The target is a hemerythrin-like domain-containing protein from Hyphomicrobiales, possibly a single domain of it: MELEQIISTMRSNFATQLILCEELEAIADSLPGDVDTQKCLQAARMIYPAIKRAHDFEENKVFPLLSTNMGSYYGDAQPPLASSLERLRYEHWEDESYAEELSDALAGRITDVANAETIGYMLRGFFEGLRRHIAFETEFILPLLVRRLEAEN

The starting binder is a nanobody (VHH) of 120 residues: QVQLQESGGGLVQAGGSLRLSCAASGSSVTLYNAGWYRQAPGKEREQVAGIYRNDITDYADSVKGRFTISRDNDTVYLQMNSLKPEDTAVYYCAANVDEDSLFFTGMDYWGQGTQVTVSS

Co-folded model of the target and the binder:
Amino acid sequence: MELEQIISTMRSNFATQLILCEELEAIADSLPGDVDTQKCLQAARMIYPAIKRAHDFEENKVFPLLSTNMGSYYGDAQPPLASSLERLRYEHWEDESYAEELSDALAGRITDVANAETIGYMLRGFFEGLRRHIAFETEFILPLLVRRLEAEN
Amino acid sequence: QVQLQESGGGLVQAGGSLRLSCAASGSSVTLYNAGWYRQAPGKEREQVAGIYRNDITDYADSVKGRFTISRDNDTVYLQMNSLKPEDTAVYYCAANVDEDSLFFTGMDYWGQGTQVTVSS
Repeated sequence: MELEQIISTMRSNFATQLILCEELEAIADSLPGDVDTQKCLQAARMIYPAIKRAHDFEENKVFPLLSTNMGSYYGDAQPPLASSLERLRYEHWEDESYAEELSDALAGRITDVANAETIGYMLRGFFEGLRRHIAFETEFILPLLVRRLEAEN
Repeated sequence: QVQLQESGGGLVQAGGSLRLSCAASGSSVTLYNAGWYRQAPGKEREQVAGIYRNDITDYADSVKGRFTISRDNDTVYLQMNSLKPEDTAVYYCAANVDEDSLFFTGMDYWGQGTQVTVSS
């Protein structure tokens, strides 16, 4: 897979996950009295596949480039980058686990007021955490790939 | 106007396979969000598979591991393996053609359906 295609796919995955965050925020804002239970059931089916696809792409295509090829390109920058990539892998695992718990909650009795409050907090914790994760990758990871593409052209 | 047309339905023995196709007719369009739904007699229509932005997919628990949804620009497919008599239903394709469609938006266009009958 060429570097241009990797960058393009990474940007597309960010956009998709940010749209997901907007949809989850709308669900959280609709609780408890205006909730669309069909949207909740669809969200319950979609959250994990959406983030898993993005995480697998990064772990299989992006991170290996950065730990092998970019380290050679940047000299001794590798220890801070390697530690950042290990942290990002851990965050992927955390968010996938959270997505599974959130999906179970969304598929349950969301119209129960006590459940709706809990689900609202779970939704906000999830999409705010995902936004921060994507912001870090946009600011720190994506520019490394862009700079390499510019150096190769 | 976009119209969706299913094909590939029919009669098959239990354990067999069918591949459904759903094509848009009229102008050339992209099916950004698409899904397969089924309705058995006396039952409510249920979504069995969906395909969304970046080819993100979902499946009903009853078909996971047996059914696979896929697409190209104007055609959506459902590969159905290890078919069971419980899978007997009319299968409908549904889709959105607007690239700004959200994950949780209802479907704009629906096909007329194709019968799938799985015999013992």

Residues are numbered sequentially along each chain, without an antibody numbering scheme. All structures here are computed, as is every verdict on whether binding rises, falls or holds steady; nothing is measured.

The site is a helical surface contacted by two binder loops. CDR2 meets target S12, N13, T16 and I19, along with a stretch from Q42 to target R53. CDR3 lies against the hydrophobic target residues L20, I27, A43 and M46 and their polar neighbours, including E23, K39 and Q42. Each design is made from, and compared with, the best sequence so far, called the reference. Substitutions are always in the binder.

## Design 1: R53Q

R53Q in CDR2 is predicted to impair binding. The binder's arginine rests against target I19, whereas the glutamine variant has no reliably modelled complex. Arginine's long aliphatic stem can cover a hydrophobic neighbour, so the loss of reach may matter, as may the loss of charge.

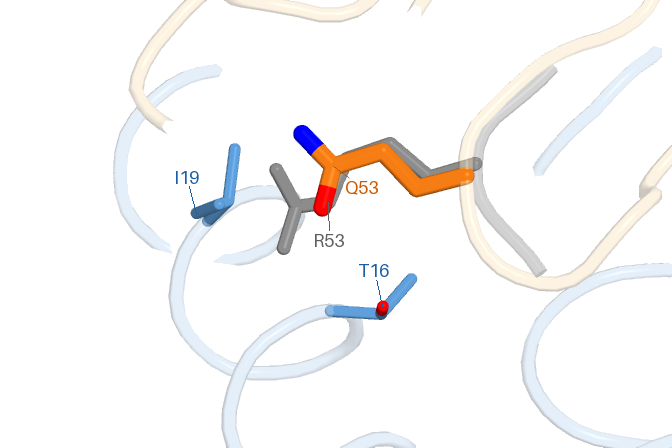
R53Q near target T16 and I19, with the old side chain in gray, the new one in orange and target residues in blue. Here and below, any dashes link polar atoms that lie close in one sampled model; the text follows the consensus of the predictions, so the two can differ.

## Design 2: I56Y

With I56Y, also in CDR2, the predicted effect is negative. Isoleucine fits against target P49, A50 and R53, but with tyrosine the binder's placement becomes uncertain. This patch may suit a compact hydrocarbon better than a long ring with a polar tip.

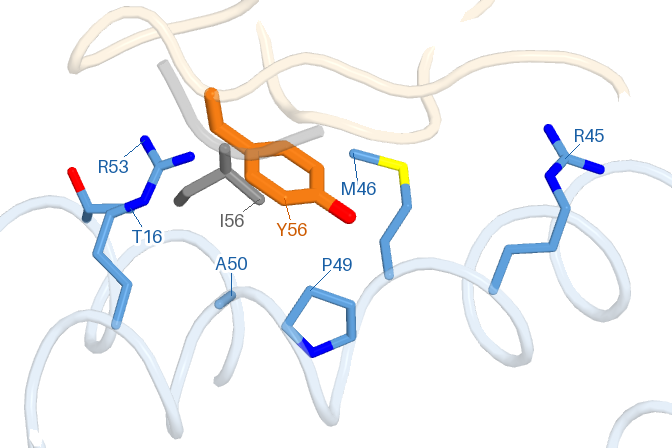
I56Y beside target T16, R45, M46, P49, A50 and R53.

## Design 3: F104L

F104L in CDR3 is predicted to improve binding greatly. Phenylalanine touches target E23, I27, K39, Q42, A43 and M46. Leucine keeps only the E23 and K39 contacts, but its backbone now hydrogen-bonds to E23. The smaller side chain plausibly lets the loop settle differently, so a broader footprint for one residue need not mean a better interface. This design becomes the reference.

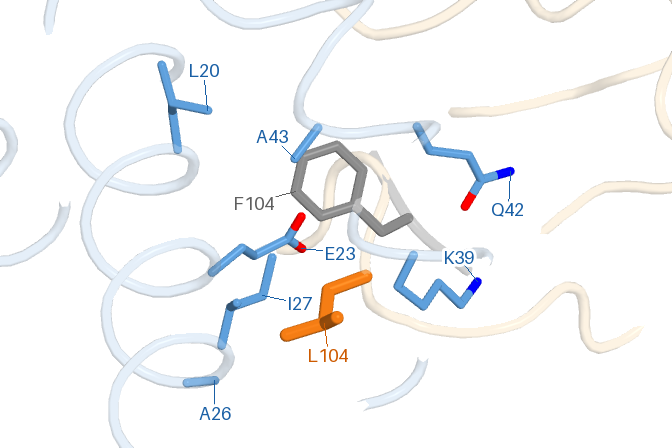
F104L among target L20, E23, A26, I27, K39, Q42 and A43.

## Design 4: L102M

L102M in CDR3 is inferior by the score. Leucine lies on target L20 and M46, while methionine touches T16 instead. The backbone hydrogen bond from this position to E23 survives, but the one from binder L104 disappears. Branched leucine may anchor the loop better than flexible methionine.

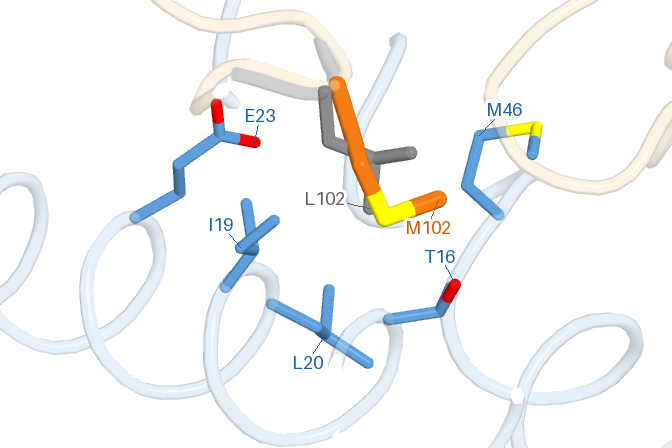
L102M with target T16, I19, L20, E23 and M46.

## Design 5: D58S

The predicted effect of D58S in CDR2 is positive. Aspartate forms a salt bridge with target R45; serine gives this up while staying against R45 and M46. A carboxylate is costly to strip of water, and next to a methionine the ion pair may not repay that cost. The reference now carries D58S as well as F104L.

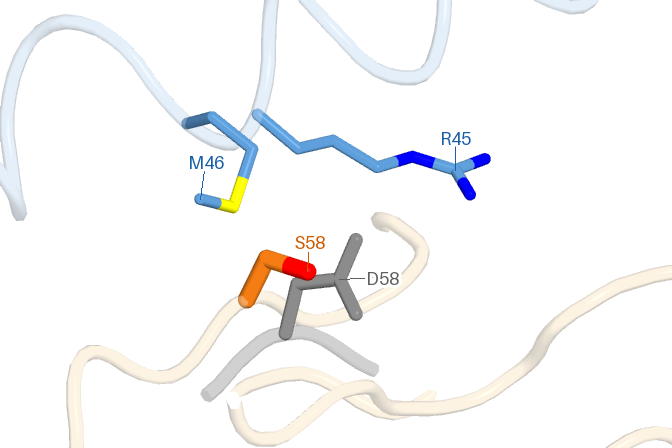
D58S next to target R45 and M46.

## Design 6: S101T

S101T in CDR3 is predicted to impair binding severely. Serine only grazes target I19 and E23, and threonine makes no lasting contact. Neighbouring binder L102 leaves target T16, I19 and L20 for E23. Binder Y52 gains a hydrogen bond to Q42 and F103 reaches T16, apparently without compensating. Threonine's branch may shift this version of the loop.

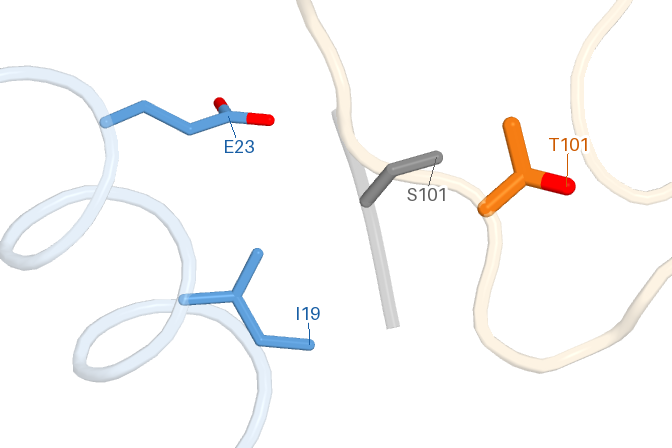
S101T near target I19 and E23.

## Design 7: D55N, S58P, L104F, G106L

Combining D55N and S58P in CDR2 with L104F and G106L in CDR3 gives a design far inferior by the score. No dependable complex emerges. In the reference, binder D55 and G106 only skim the target, S58 meets R45 and M46, and L104 makes backbone hydrogen bonds to E23 and K39. L104F undoes an earlier gain, and proline restricts the backbone, but the individual effects cannot be separated.

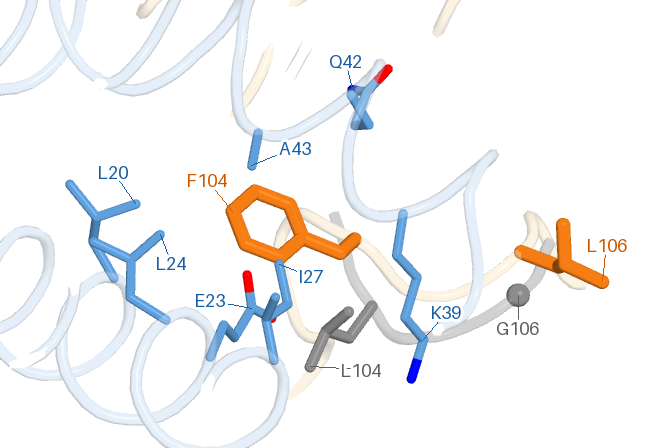
L104F and G106L with target L20, E23, L24, I27, K39, Q42 and A43.

## Design 8: E99P

For E99P in CDR3, the predicted effect is negative. Both residues merely brush target I19, and the changes appear further along the loop. Binder F103 loses its contact with I27 and its backbone hydrogen bond to K39, and L104 loses its bond to E23. In this sequence, proline may bend the loop away from those partners.

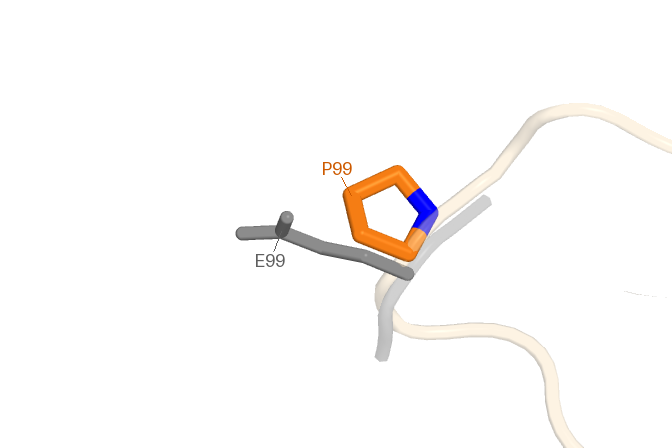
Close-up of E99P, with no target residue near enough to be drawn.

## Design 9: S101N

S101N is predicted to impair binding. Like serine, asparagine sits at the fringe of target I19 and E23, yet the backbone hydrogen bonds from binder F103 to K39 and from L104 to E23 are lost. As with threonine, the effect seems to travel through the loop's shape.

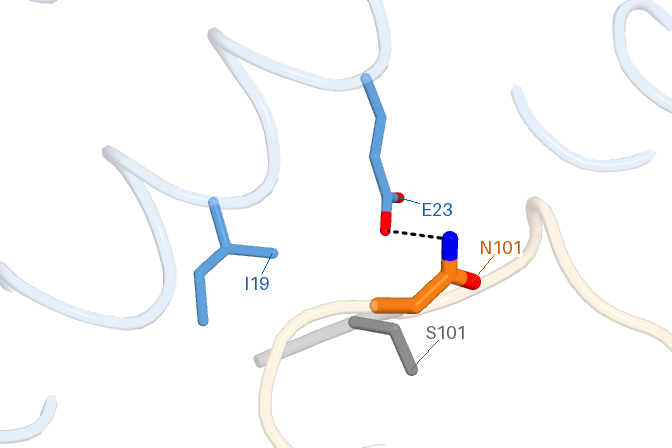
S101N beside target I19 and E23.

## Design 10: I56S, S58T, Y59H, T105N

Together, I56S, S58T and Y59H in CDR2 and T105N in CDR3 have a strongly negative predicted effect. The binder can no longer be placed with confidence. In the reference, I56 covers target M46, P49, A50 and R53, and S58 meets R45 and M46, while Y59 and T105 are peripheral. Losing the hydrophobic isoleucine is a plausible cause, though this design does not isolate it.

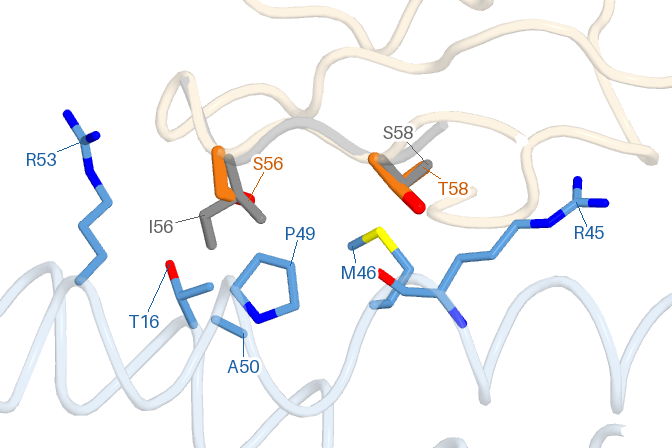
I56S and S58T laid onto the reference pose, with target T16, R45, M46, P49, A50 and R53.

## Design 11: G106Q

G106Q in CDR3 is much inferior by the score. Glycine is only marginally in touch with target K39, and glutamine finds no steady partner. Binder L102 and F103 both lose backbone hydrogen bonds to E23, and L102 leaves M46. Glycine permits backbone angles that other residues resist, and the loop may rely on that freedom.

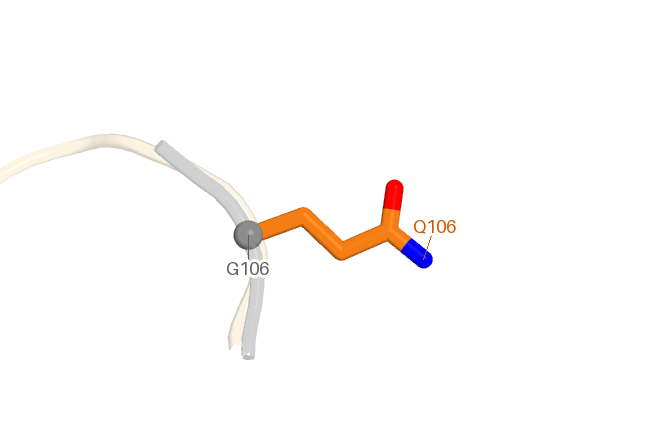
Close-up of G106Q, with no target residue within drawing range.

## Design 12: S58I, V97P, E99P, S101T

S58I in CDR2, joined by V97P, E99P and S101T in CDR3, is predicted to improve binding. Isoleucine offers more hydrocarbon to the same target residues, R45 and M46. Position 97 stays clear of the target, and 99 and 101 remain peripheral. Binder N54 gains packing against S12, while I56 loses M46.

E99P and S101T were each unfavorable alone, so either their effects depend on context or the other substitutions outweigh them. The contacts do not settle which. All four pass into the new reference.

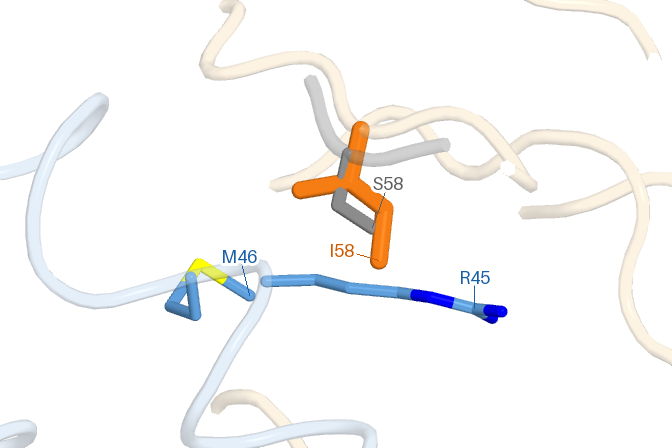
S58I against target R45 and M46.

## Design 13: I56T

I56T is predicted to impair binding sharply. Isoleucine rests on target P49 and A50, while the threonine variant yields no trustworthy pose. Threonine is also branched, but smaller and more polar. Taken with the tyrosine result, this suggests that the patch selects for both size and nonpolar character.

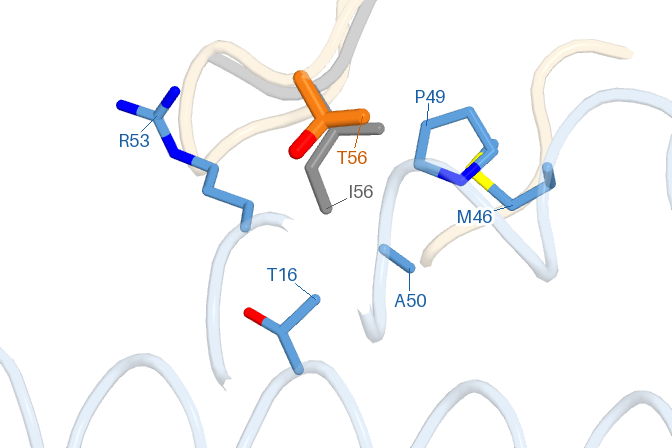
I56T superimposed on the reference pose, with target T16, M46, P49, A50 and R53.

## Design 14: L102S

L102S has a negative predicted effect. Leucine covers target T16, I19 and L20 and bonds to E23 through its backbone; serine offers only a hydrogen bond to E23. Binder Y52 and F103 gain bonds to Q42, but binder R53 and N54 lose packing on I19 and S12, respectively. The new polar contacts seem a poor trade for hydrophobic cover.

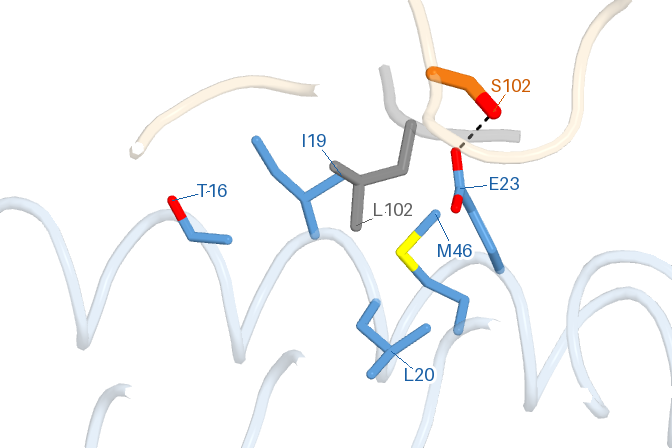
L102S among target T16, I19, L20, E23 and M46.

## Design 15: Y59F, T101L, L102A, L104T

The combination of Y59F, T101L, L102A and L104T is inferior by the score. Positions 59 and 101 stay at the margin. Alanine at 102 touches target E23 instead of T16, I19 and L20. Threonine at 104 adds a side-chain hydrogen bond to E23 and meets Q42 and A43, but lacks the backbone bond to K39. Binder F103 trades I27, K39 and Q42 for T16 and L20. The loop appears to reseat, with no single substitution clearly responsible.

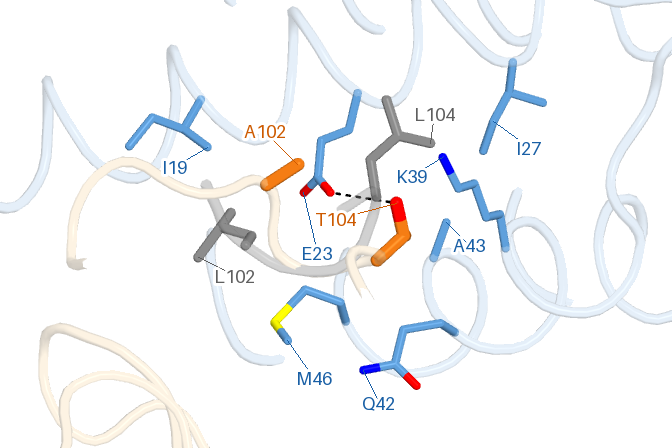
L104T and L102A with target I19, E23, I27, K39, Q42, A43 and M46.

## Design 16: L104Q

L104Q is predicted to impair binding. Leucine lies against target E23 and K39 and hydrogen-bonds to both through its backbone, whereas glutamine just grazes Q42. Binder F103 gains contact with L20 and L24 but loses its own bond to K39. Leucine's shape probably helps hold the backbone where those bonds can form.

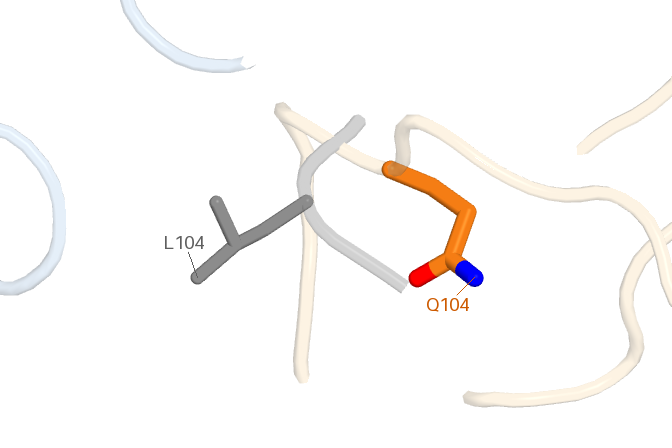
L104Q with the reference binder laid onto the new pose and no target residue close enough to be drawn.

## Design 17: F103L

F103L in CDR3 is predicted to leave binding about the same. Phenylalanine spans target E23, I27, Q42, A43 and M46, while leucine settles on L20 and M46. The backbone bond to E23 persists, though binder residues 103 and 104 both lose K39. Either side chain seems able to find hydrophobic surface here. The reference keeps phenylalanine.

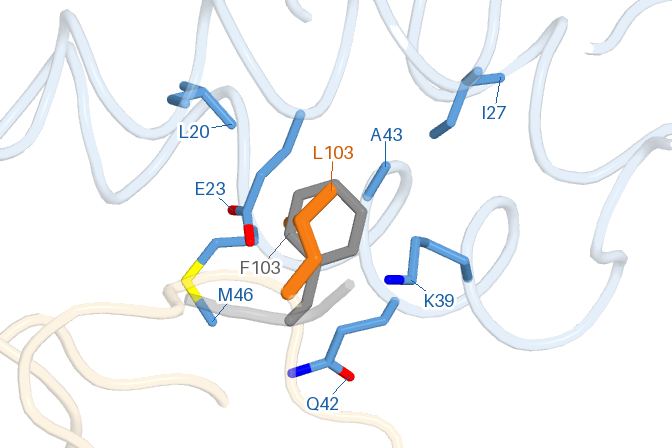
F103L surrounded by target L20, E23, I27, K39, Q42, A43 and M46.

## Design 18: Y52M

For Y52M in CDR2, the predicted effect is large and negative. Both side chains touch target M46, but binder F103 loses its contact with I27 and its backbone bonds to E23 and K39. Binder T101 gains a hydrogen bond to E23. The rigid tyrosine ring may brace CDR3 in a way methionine cannot.

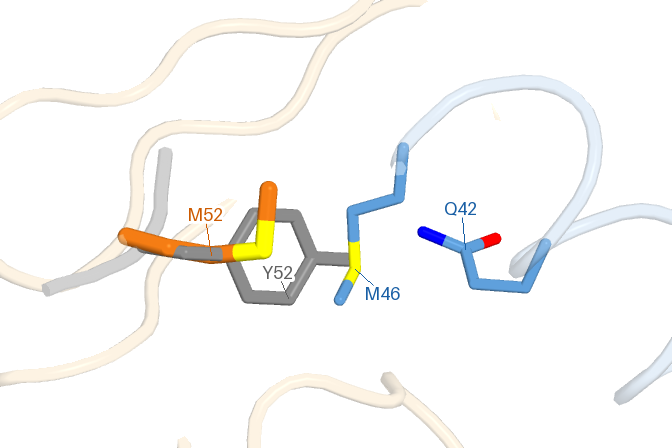
Y52M near target Q42 and M46.

## What the predictions favor

The best sequence overall is design 12, which differs from the start by D58I, V97P, E99P, S101T and F104L: QVQLQESGGGLVQAGGSLRLSCAASGSSVTLYNAGWYRQAPGKEREQVAGIYRNDITIYADSVKGRFTISRDNDTVYLQMNSLKPEDTAVYYCAANPDPDTLFLTGMDYWGQGTQVTVSS

It is far superior to the starting binder by the score, and its interface is modelled with confidence.

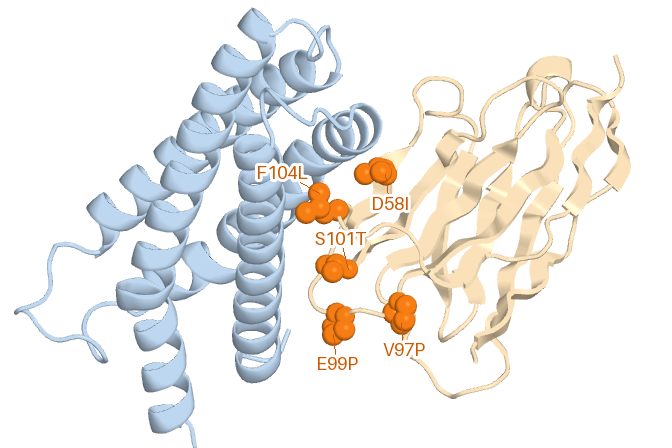
The whole final complex, with the target in pale blue, the binder in pale orange and the side chains that differ from the start as orange spheres.

In CDR2, the predictions favor aromatic Y52 against target M46, long-chained R53 against T16 and I19, and isoleucine at 56 over P49 and A50. Binder N54, never varied, hydrogen-bonds to target S12, N13 and T16. Position 58 does well with an uncharged residue and does not need a salt bridge to R45.

In CDR3, they favor leucine at 102 over target T16, I19 and L20, phenylalanine or leucine at 103 near M46, and leucine at 104 beside E23 and K39. These hydrophobic residues also present their backbone for hydrogen bonding to E23 and K39.

The predictions argue against polar replacements at 56, 102 and 104, aromatic rings at 56 and 104, methionine at 52 and 102, and giving up G106. Positions 99 and 101 hardly contact the target but appear to shape the loop, so substitutions there are best judged together with the surrounding sequence.